# Reading the interface between a minibinder and NrdR

Our starting design is a helical minibinder of 66 residues that lies across several helices of NrdR, a bacterial transcriptional repressor. None of these binders has been made or tested; structures and binding effects alike are predictions.

Target sequence: MQCPMCHQKTSRVIDSRPSDEGRAIRRRRECENCQFRFTTFERVELTPLLVVKNDGTREAFNRDKIMAGLIRAAEKRPIKSEALNKIVDRIENGIRTSGDMEVPSKKIGELVMSELSHLDDVAYIRFASVYRQFKDVSGFMTTLEEMMNKED

Starting binder sequence: GGEEIKQAVLEKMRSSPGVSPEQVAKVDKLLDRYVEKDDDFLRTVLEILNSDFEELLNEDIAKYFQ

Backbone model:
Amino acid sequence: MQCPMCHQKTSRVIDSRPSDEGRAIRRRRECENCQFRFTTFERVELTPLLVVKNDGTREAFNRDKIMAGLIRAAEKRPIKSEALNKIVDRIENGIRTSGDMEVPSKKIGELVMSELSHLDDVAYIRFASVYRQFKDVSGFMTTLEEMMNKED
Amino acid sequence: GGEEIKQAVLEKMRSSPGVSPEQVAKVDKLLDRYVEKDDDFLRTVLEILNSDFEELLNEDIAKYFQ
Repeated sequence: MQCPMCHQKTSRVIDSRPSDEGRAIRRRRECENCQFRFTTFERVELTPLLVVKNDGTREAFNRDKIMAGLIRAAEKRPIKSEALNKIVDRIENGIRTSGDMEVPSKKIGELVMSELSHLDDVAYIRFASVYRQFKDVSGFMTTLEEMMNKED
Repeated sequence: GGEEIKQAVLEKMRSSPGVSPEQVAKVDKLLDRYVEKDDDFLRTVLEILNSDFEELLNEDIAKYFQ
């Protein structure tokens, strides 16, 4: 690690601690050449991921928007926020391990639907009513029929 | 109760264009699962039908998935 004062690549770690709710490692360093003390942070570098919308525009992948959708769909349901966070983690990890740098917004919606189908039927149907943009009762009936075909 | 809500759902479906008696019969069986177990599901289905499929979620959130 290059010293910010003398620019020599000779420093020692004095202290290491988790920071940013476990998302980083904060390290105190001392330059072995000039004894200047400085702080560094080590974070996971994630590849940029874009969401391709139906109109062809692109938006940065944002797990908070997925979480907001899950919270609204699960409103007043006996579902712990921990369970919703795990859903978002599985969706993000699945997309990132595919190696693609772009993902259709529709794919994200289908992944949410798949997760909710195993979590809560009320949350599932609430999310479906928005995500699938039903125009009439017939389209909505198809979603209800899919629920009948689930095996418990 | 749940049976009353189920009948309201089925009546809304029967009165809707493009819905066949076969589809209504399938949904009738599905809704039976919830009559005694989860009134919230039945109420949610009825809300969706009565909204004429207007969004029940925040518009900004819904646009992210579209």

The binder's second and third helices cover a greasy surface that includes target Ile125, Phe140, Met141 and Leu144. Nearby, binder Asp38 and Asp40 pair with target Arg77. The fourth helix lies by target Val130 and Phe134, and the fifth sets binder Tyr64 and Phe65 against target Ile66.

Each variant changes the binder and is compared with the working design, the best so far. Only improvements are carried forward.

## 1. Asp38 to Ser, Leu57 to Phe

Are Asp38 to Ser and Leu57 to Phe likely to make the binder stickier?

Result: No, binding is likely about the same. Binder Ser38, in a loop, gives up the salt bridge to target Arg77. In the fourth helix, Phe57 keeps leucine's partners and extends to target Ala73 and Arg126, yet the broader coverage brings no net benefit.

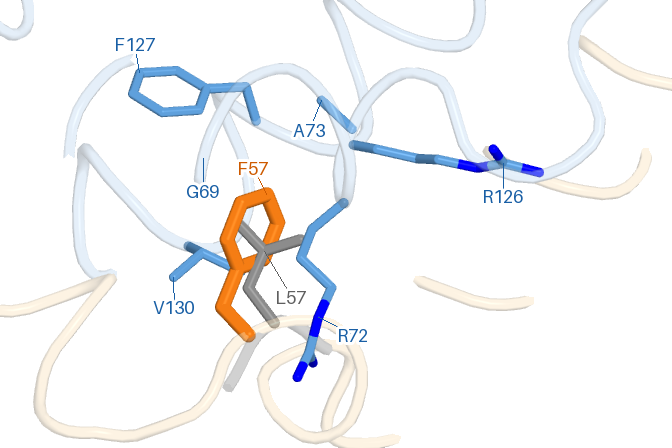
Leu57 to Phe near target Arg72, Ala73, Arg126 and Phe127, with the old side chain gray, the new one orange and target residues blue. Dashes in these pictures mark polar contacts in a single prediction; some don't hold up in repeat predictions, and the text doesn't count them.

## 2. Asp40 to Glu, Ser51 to Lys

What is the predicted effect on binding of Asp40 to Glu with Ser51 to Lys?

Result: None. The longer acid in the binder's third helix moves its salt bridge from target Arg77 to Arg126, plausibly an even trade. Binder position 51 finds no lasting partner either way.

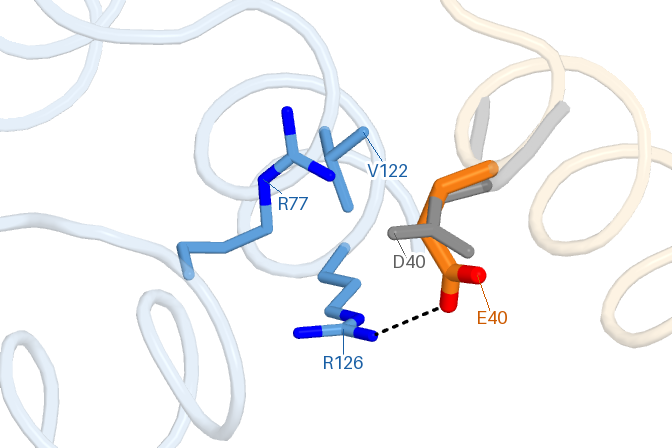
Asp40 to Glu beside target Arg77, Val122 and Arg126.

## 3. Ile48 to Val, Leu49 to Tyr

With Ile48 to Val and Leu49 to Tyr, does the binder become less sticky?

Result: Yes, it is predicted to be less sticky. In the third helix, the shorter Val48 loses target Ile125, though it picks up Phe134. Binder Tyr49 brings a bulkier, more polar group to leucine's partners, target Val137 and Phe140. Either change could spoil the hydrophobic fit.

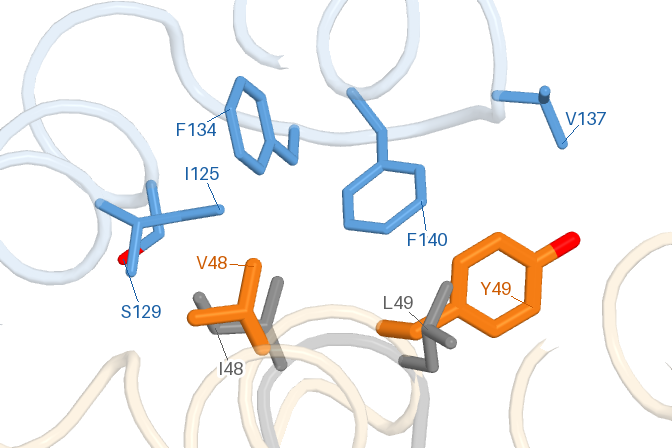
Ile48 to Val and Leu49 to Tyr against target Ile125, Phe134, Val137 and Phe140.

## 4. Phe53 to Asp

Is Phe53 to Asp likely to tighten the binder's hold?

Result: No, the hold is likely unchanged. The ring in the fourth helix rests on target Phe134 through Val137 and on Phe140, while aspartate makes no persistent contact. Apparently a side chain can touch a broad surface and still be dispensable.

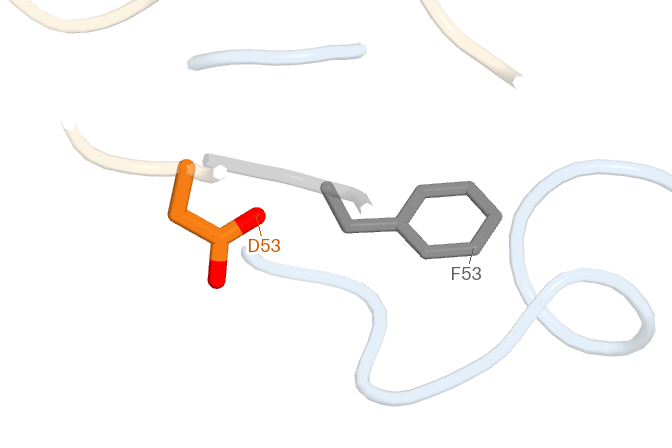
Phe53 to Asp, with the old binder laid onto the new pose and no target residue near enough to draw.

## 5. Met13 to Phe, Leu30 to Thr

What binding consequence, do we expect from Met13 to Phe with Leu30 to Thr?

Result: None. In the first helix, binder Phe13 spreads beyond target Met141 to Val137, Phe140 and Leu144. In the second, the small Thr30 keeps target Met148 but loses Leu144 and Met147. Gain and loss may cancel.

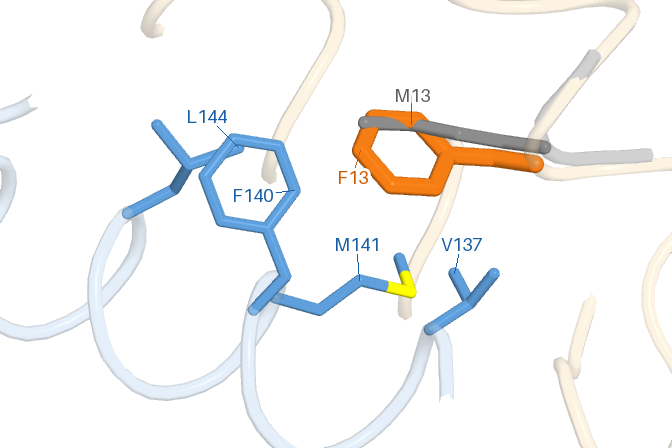
Met13 to Phe beside target Val137, Phe140, Met141 and Leu144.

## 6. Asp38 to Ser

Does Asp38 to Ser alone make the binder less sticky?

Result: No, it is modelled as about equally sticky. Serine merely grazes target Val122, and the bridge to target Arg77 disappears. That bridge may be worth little, or a new one between binder Lys26 and target Glu145 may compensate.

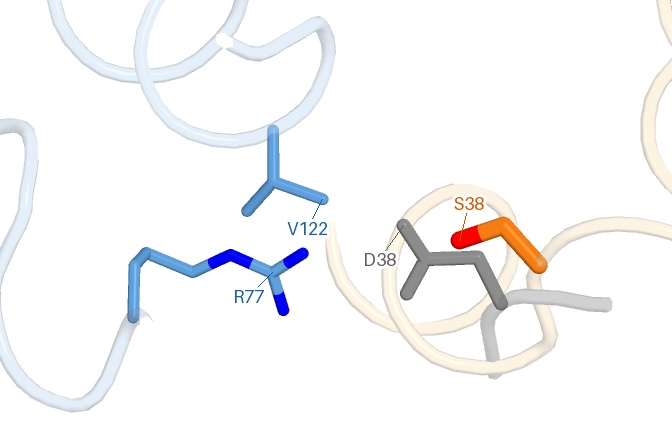
Asp38 to Ser near target Arg77 and Val122.

## 7. Glu59 to Arg, Ile61 to Asp

Should we expect a stickier binder from Glu59 to Arg with Ile61 to Asp?

Result: Yes, it is likely stickier. In the fifth helix, binder position 61 trades a contact with target Ala68 for a salt bridge to Arg72. The binder's loop residue 59, previously unengaged, now lies against target Val130 and Arg72, despite sharing the latter's charge. The new contacts may outweigh that repulsion, though we cannot separate their contributions. Both changes enter the working design.

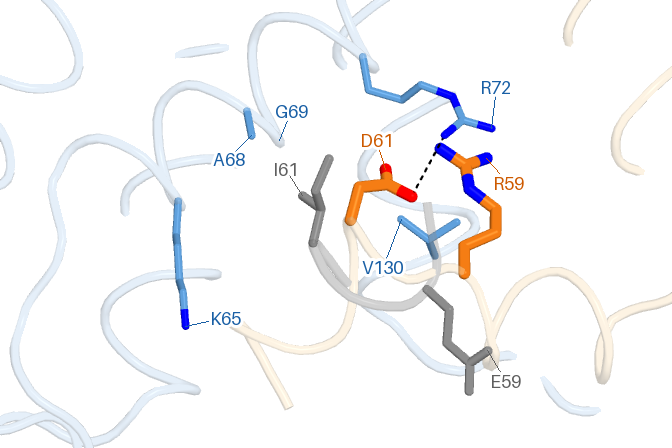
Ile61 to Asp and Glu59 to Arg near target Ala68, Arg72 and Val130.

## 8. Leu57 to Arg

Which verdict describes the predicted binding effect of Leu57 to Arg?

Result: Improvement. In the working design, binder Leu57 now sits against target Gln133. Arginine keeps that contact and hydrogen bonds to the backbone of target Phe134. Its long reach and hydrogen-bond donors probably explain the gain, and Arg57 is carried forward.

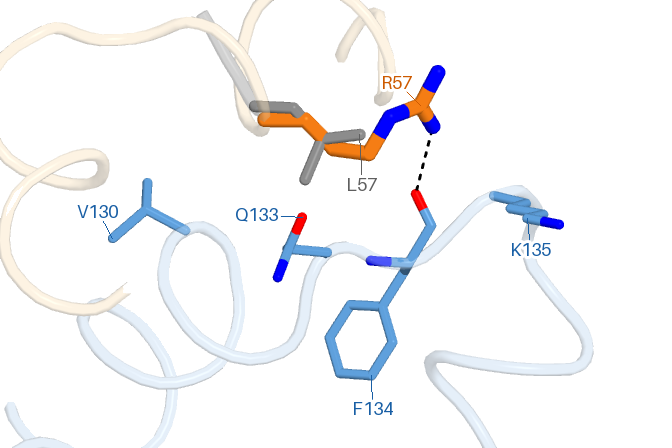
Leu57 to Arg beside target Gln133, Phe134 and Lys135.

## 9. Leu30 to Pro, Phe65 to Asn

With Leu30 to Pro and Phe65 to Asn, does the binder lose stickiness?

Result: Yes, predicted binding weakens. Binder Phe65 nestles among target Ile66, Ile108, Phe127 and Tyr131, and the small, polar asparagine holds none of them. Binder Pro30 loses target Leu144 and Met147, and proline tends to disrupt helices. Both changes are plausible causes.

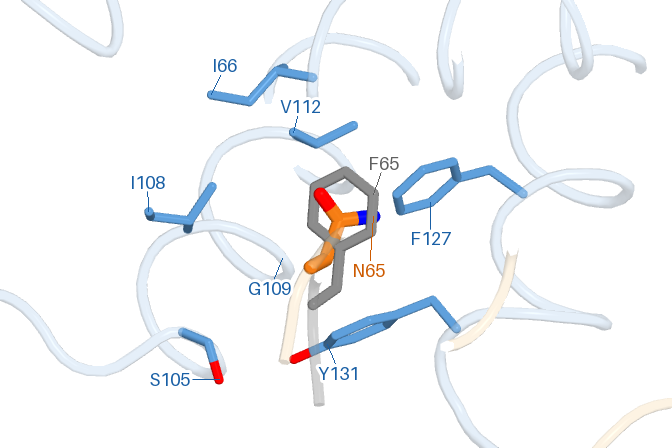
Phe65 to Asn among target Ile66, Ile108, Phe127 and Tyr131.

## 10. Val27 to Tyr, Lys63 to Trp

Are Val27 to Tyr and Lys63 to Trp likely to strengthen binding?

Result: No, the binder is likely less sticky. In the second helix, Tyr27 adds hydrogen bonds to the backbone of target Met141 and Glu145, but binder Gly18, Val19 and Gln23 lose contacts, suggesting that the ring displaces its neighbours. Binder Trp63 simply keeps the backbone bond to target Lys53; its share in the outcome is unknown.

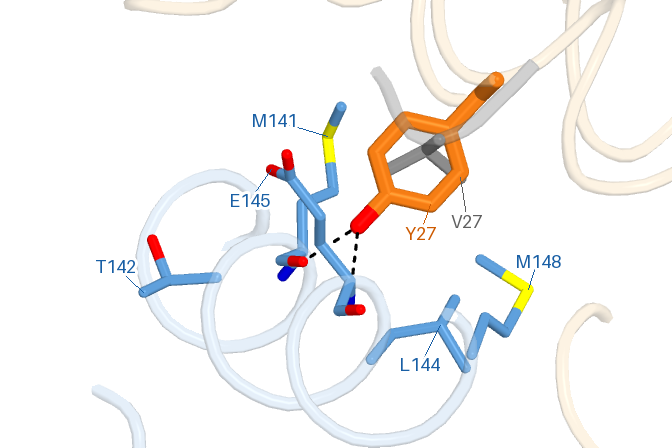
Val27 to Tyr against target Met141, Leu144, Glu145 and Met148.

## 11. Tyr64 to Phe

What computed effect does Tyr64 to Phe have on binding?

Result: None. Removing the hydroxyl costs a hydrogen bond to the backbone of target Asn62. The ring still meets target Val51, Glu59, Lys65 and Ile66, and adds Ile108, so the hydroxyl appears optional.

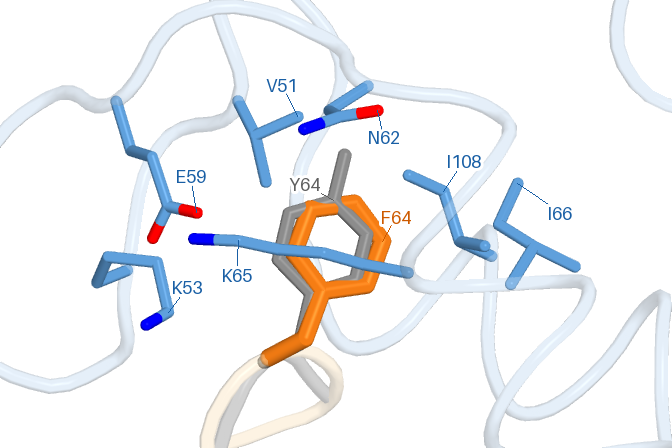
Tyr64 to Phe among target Val51, Asn62, Ile66 and Ile108.

## 12. Gln23 to Lys

Does the binder become less sticky with Gln23 to Lys?

Result: No, it is predicted to hold about equally well. This second-helix lysine stays on target Met141 and hydrogen bonds to Ser138 and Thr142, while binder Gly18 loses its own bond to target Ser138. Such polar bonds compete with water and may yield little.

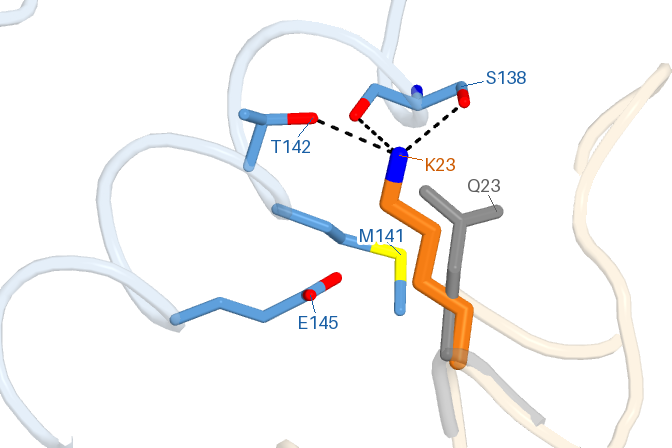
Gln23 to Lys near target Ser138, Met141, Thr142 and Glu145.

## 13. Leu56 to Ile, Asp61 to Val

Is the variant with Leu56 to Ile and Asp61 to Val likely to be stickier?

Result: No, it is likely less sticky. Binder Val61 forfeits the salt bridge to target Arg72 and only brushes Ala68, Gly69 and Val130. Binder Ile56 touches target Val130 as leucine does. The lost bridge is the likelier cause, though it is not isolated.

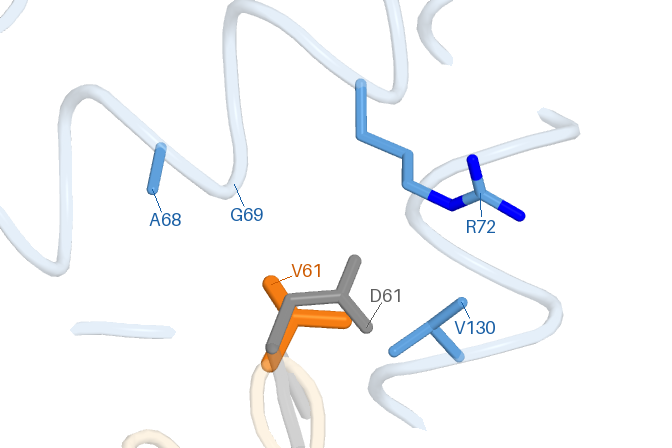
Asp61 to Val near target Ala68, Gly69, Arg72 and Val130.

## 14. Gly18 to Lys, Gln23 to Asn

What verdict captures the expected binding consequence of Gly18 to Lys with Gln23 to Asn?

Result: None. Binder Lys18, in a loop, loses glycine's backbone bond to target Ser138 and only skims the surface. Binder Asn23 swaps contact with target Met141 for a hydrogen bond to Glu145. This edge seems tolerant.

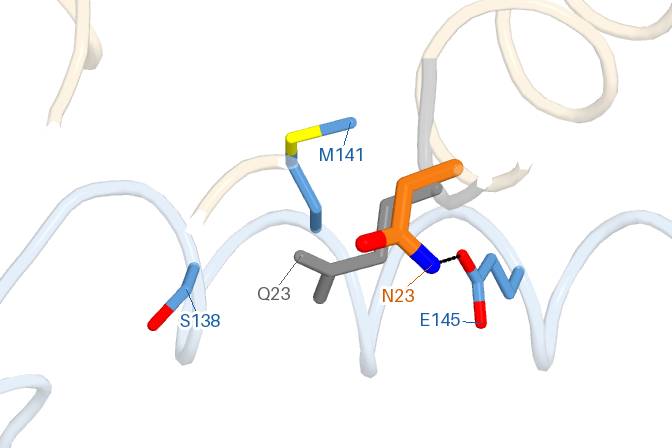
Gln23 to Asn beside target Ser138, Met141 and Glu145.

## 15. Gln23 to Ser, Asp61 to Trp

With Gln23 to Ser and Asp61 to Trp, does the binder become less sticky?

Result: No, it is predicted to become stickier. Binder Trp61 gives up the salt bridge but spreads over target Arg72, Ala73, Phe127 and Val130, and binder Arg59 no longer has its charge close to target Arg72. Binder Ser23 leaves target Met141 to hydrogen bond with Glu145.

Asparagine makes that same trade in variant 14 without benefit, which points toward tryptophan but does not prove it. A broad ring may repay the lost bridge where valine cannot. Both changes join the working design.

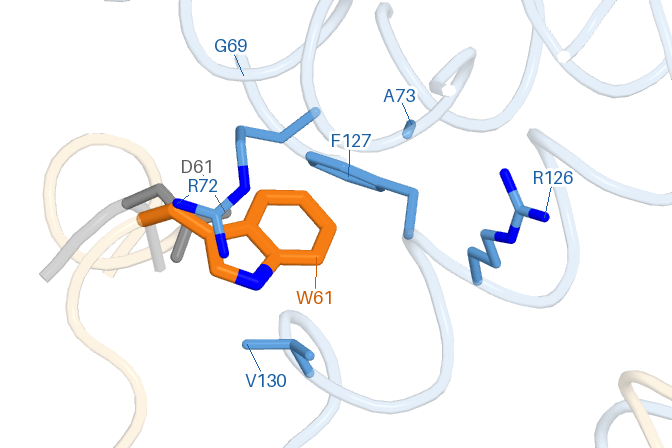
Asp61 to Trp against target Arg72, Ala73, Phe127 and Val130.

## 16. Ser16 to Gln, Asp40 to Glu

Are Ser16 to Gln and Asp40 to Glu likely to add stickiness?

Result: No, binding is likely unchanged. The binder's loop residue 16 rests on target Val137 either way. Binder Glu40 again shifts its salt bridge from target Arg77 to Arg126, suggesting that either partner serves.

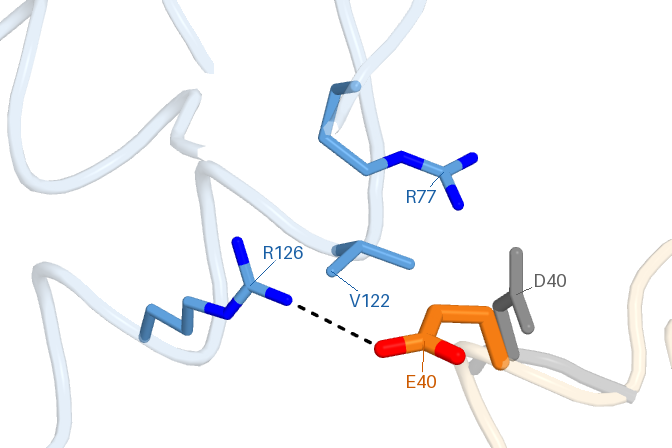
Asp40 to Glu with target Arg77, Val122 and Arg126.

## 17. Arg57 to Ala, Gln66 to Gly

What is predicted for binding after Arg57 to Ala and Gln66 to Gly?

Result: Decline. Binder Ala57 cannot make arginine's hydrogen bonds to the backbone of target Phe134 and Lys135. At the binder's tip, Gly66 retains a bond to target Asn54 but loses Ser105, Val130, Tyr131 and Gln133. Either loss of polar anchoring could be responsible.

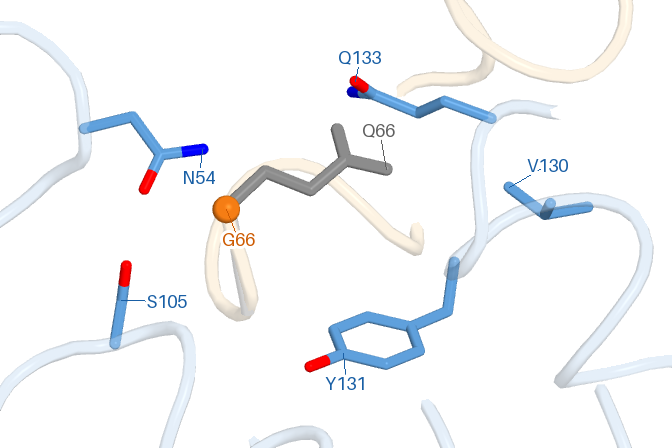
Gln66 to Gly near target Asn54, Ser105, Tyr131 and Gln133.

## 18. Val19 to Ala

Does Val19 to Ala leave the binder less sticky?

Result: No, its computed stickiness is about the same. The smaller loop residue keeps target Met141 and lets go of Val137 and Ser138, contacts that seem to contribute little.

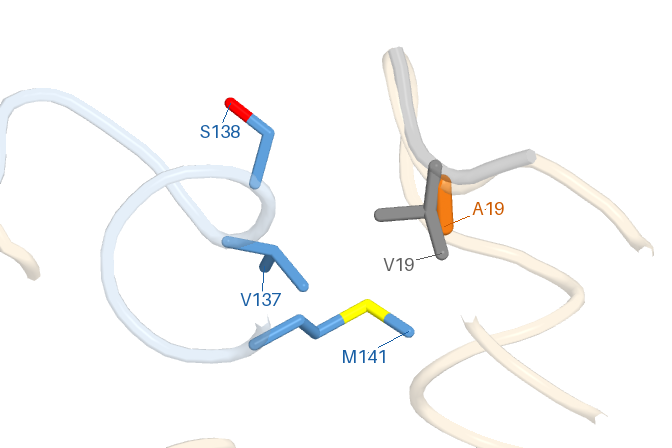
Val19 to Ala beside target Val137, Ser138 and Met141.

## What NrdR wants from a binder

The best design overall is variant 15, predicted to bind far better than the start. It carries Gln23 to Ser, Leu57 to Arg, Glu59 to Arg and Ile61 to Trp.

Final binder sequence: GGEEIKQAVLEKMRSSPGVSPESVAKVDKLLDRYVEKDDDFLRTVLEILNSDFEELRNRDWAKYFQ

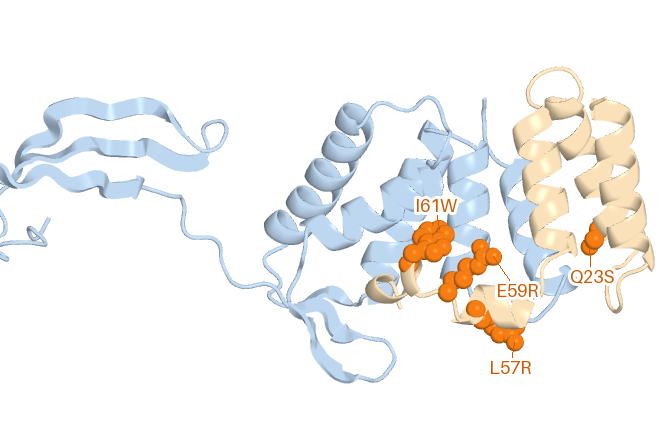
The whole final complex, with the target pale blue, the binder pale orange and side chains that differ from the start as orange spheres.

The predictions favor close engagement by the binder's last two helices. At binder position 61 they prefer tryptophan across target Arg72, Ala73 and Phe127, with an aspartate paired to that arginine as the next choice. At position 57 they favor arginine reaching the target backbone around Phe134, the only gain traced to a single change. They also support keeping an aromatic ring at binder position 64, phenylalanine at 65 and glutamine at 66.

Along the target's greasy helices, the predictions favor retaining aliphatic side chains at binder positions 27, 48 and 49. Binder positions 19, 23, 38, 40 and 53 tolerate the replacements tried.

The warnings all come from paired changes, so each is an inference: avoid tyrosine at binder position 27 or 49, proline at 30, valine at 48 or 61, a small polar residue at 65, and trimming away the side chains at 57 and 66.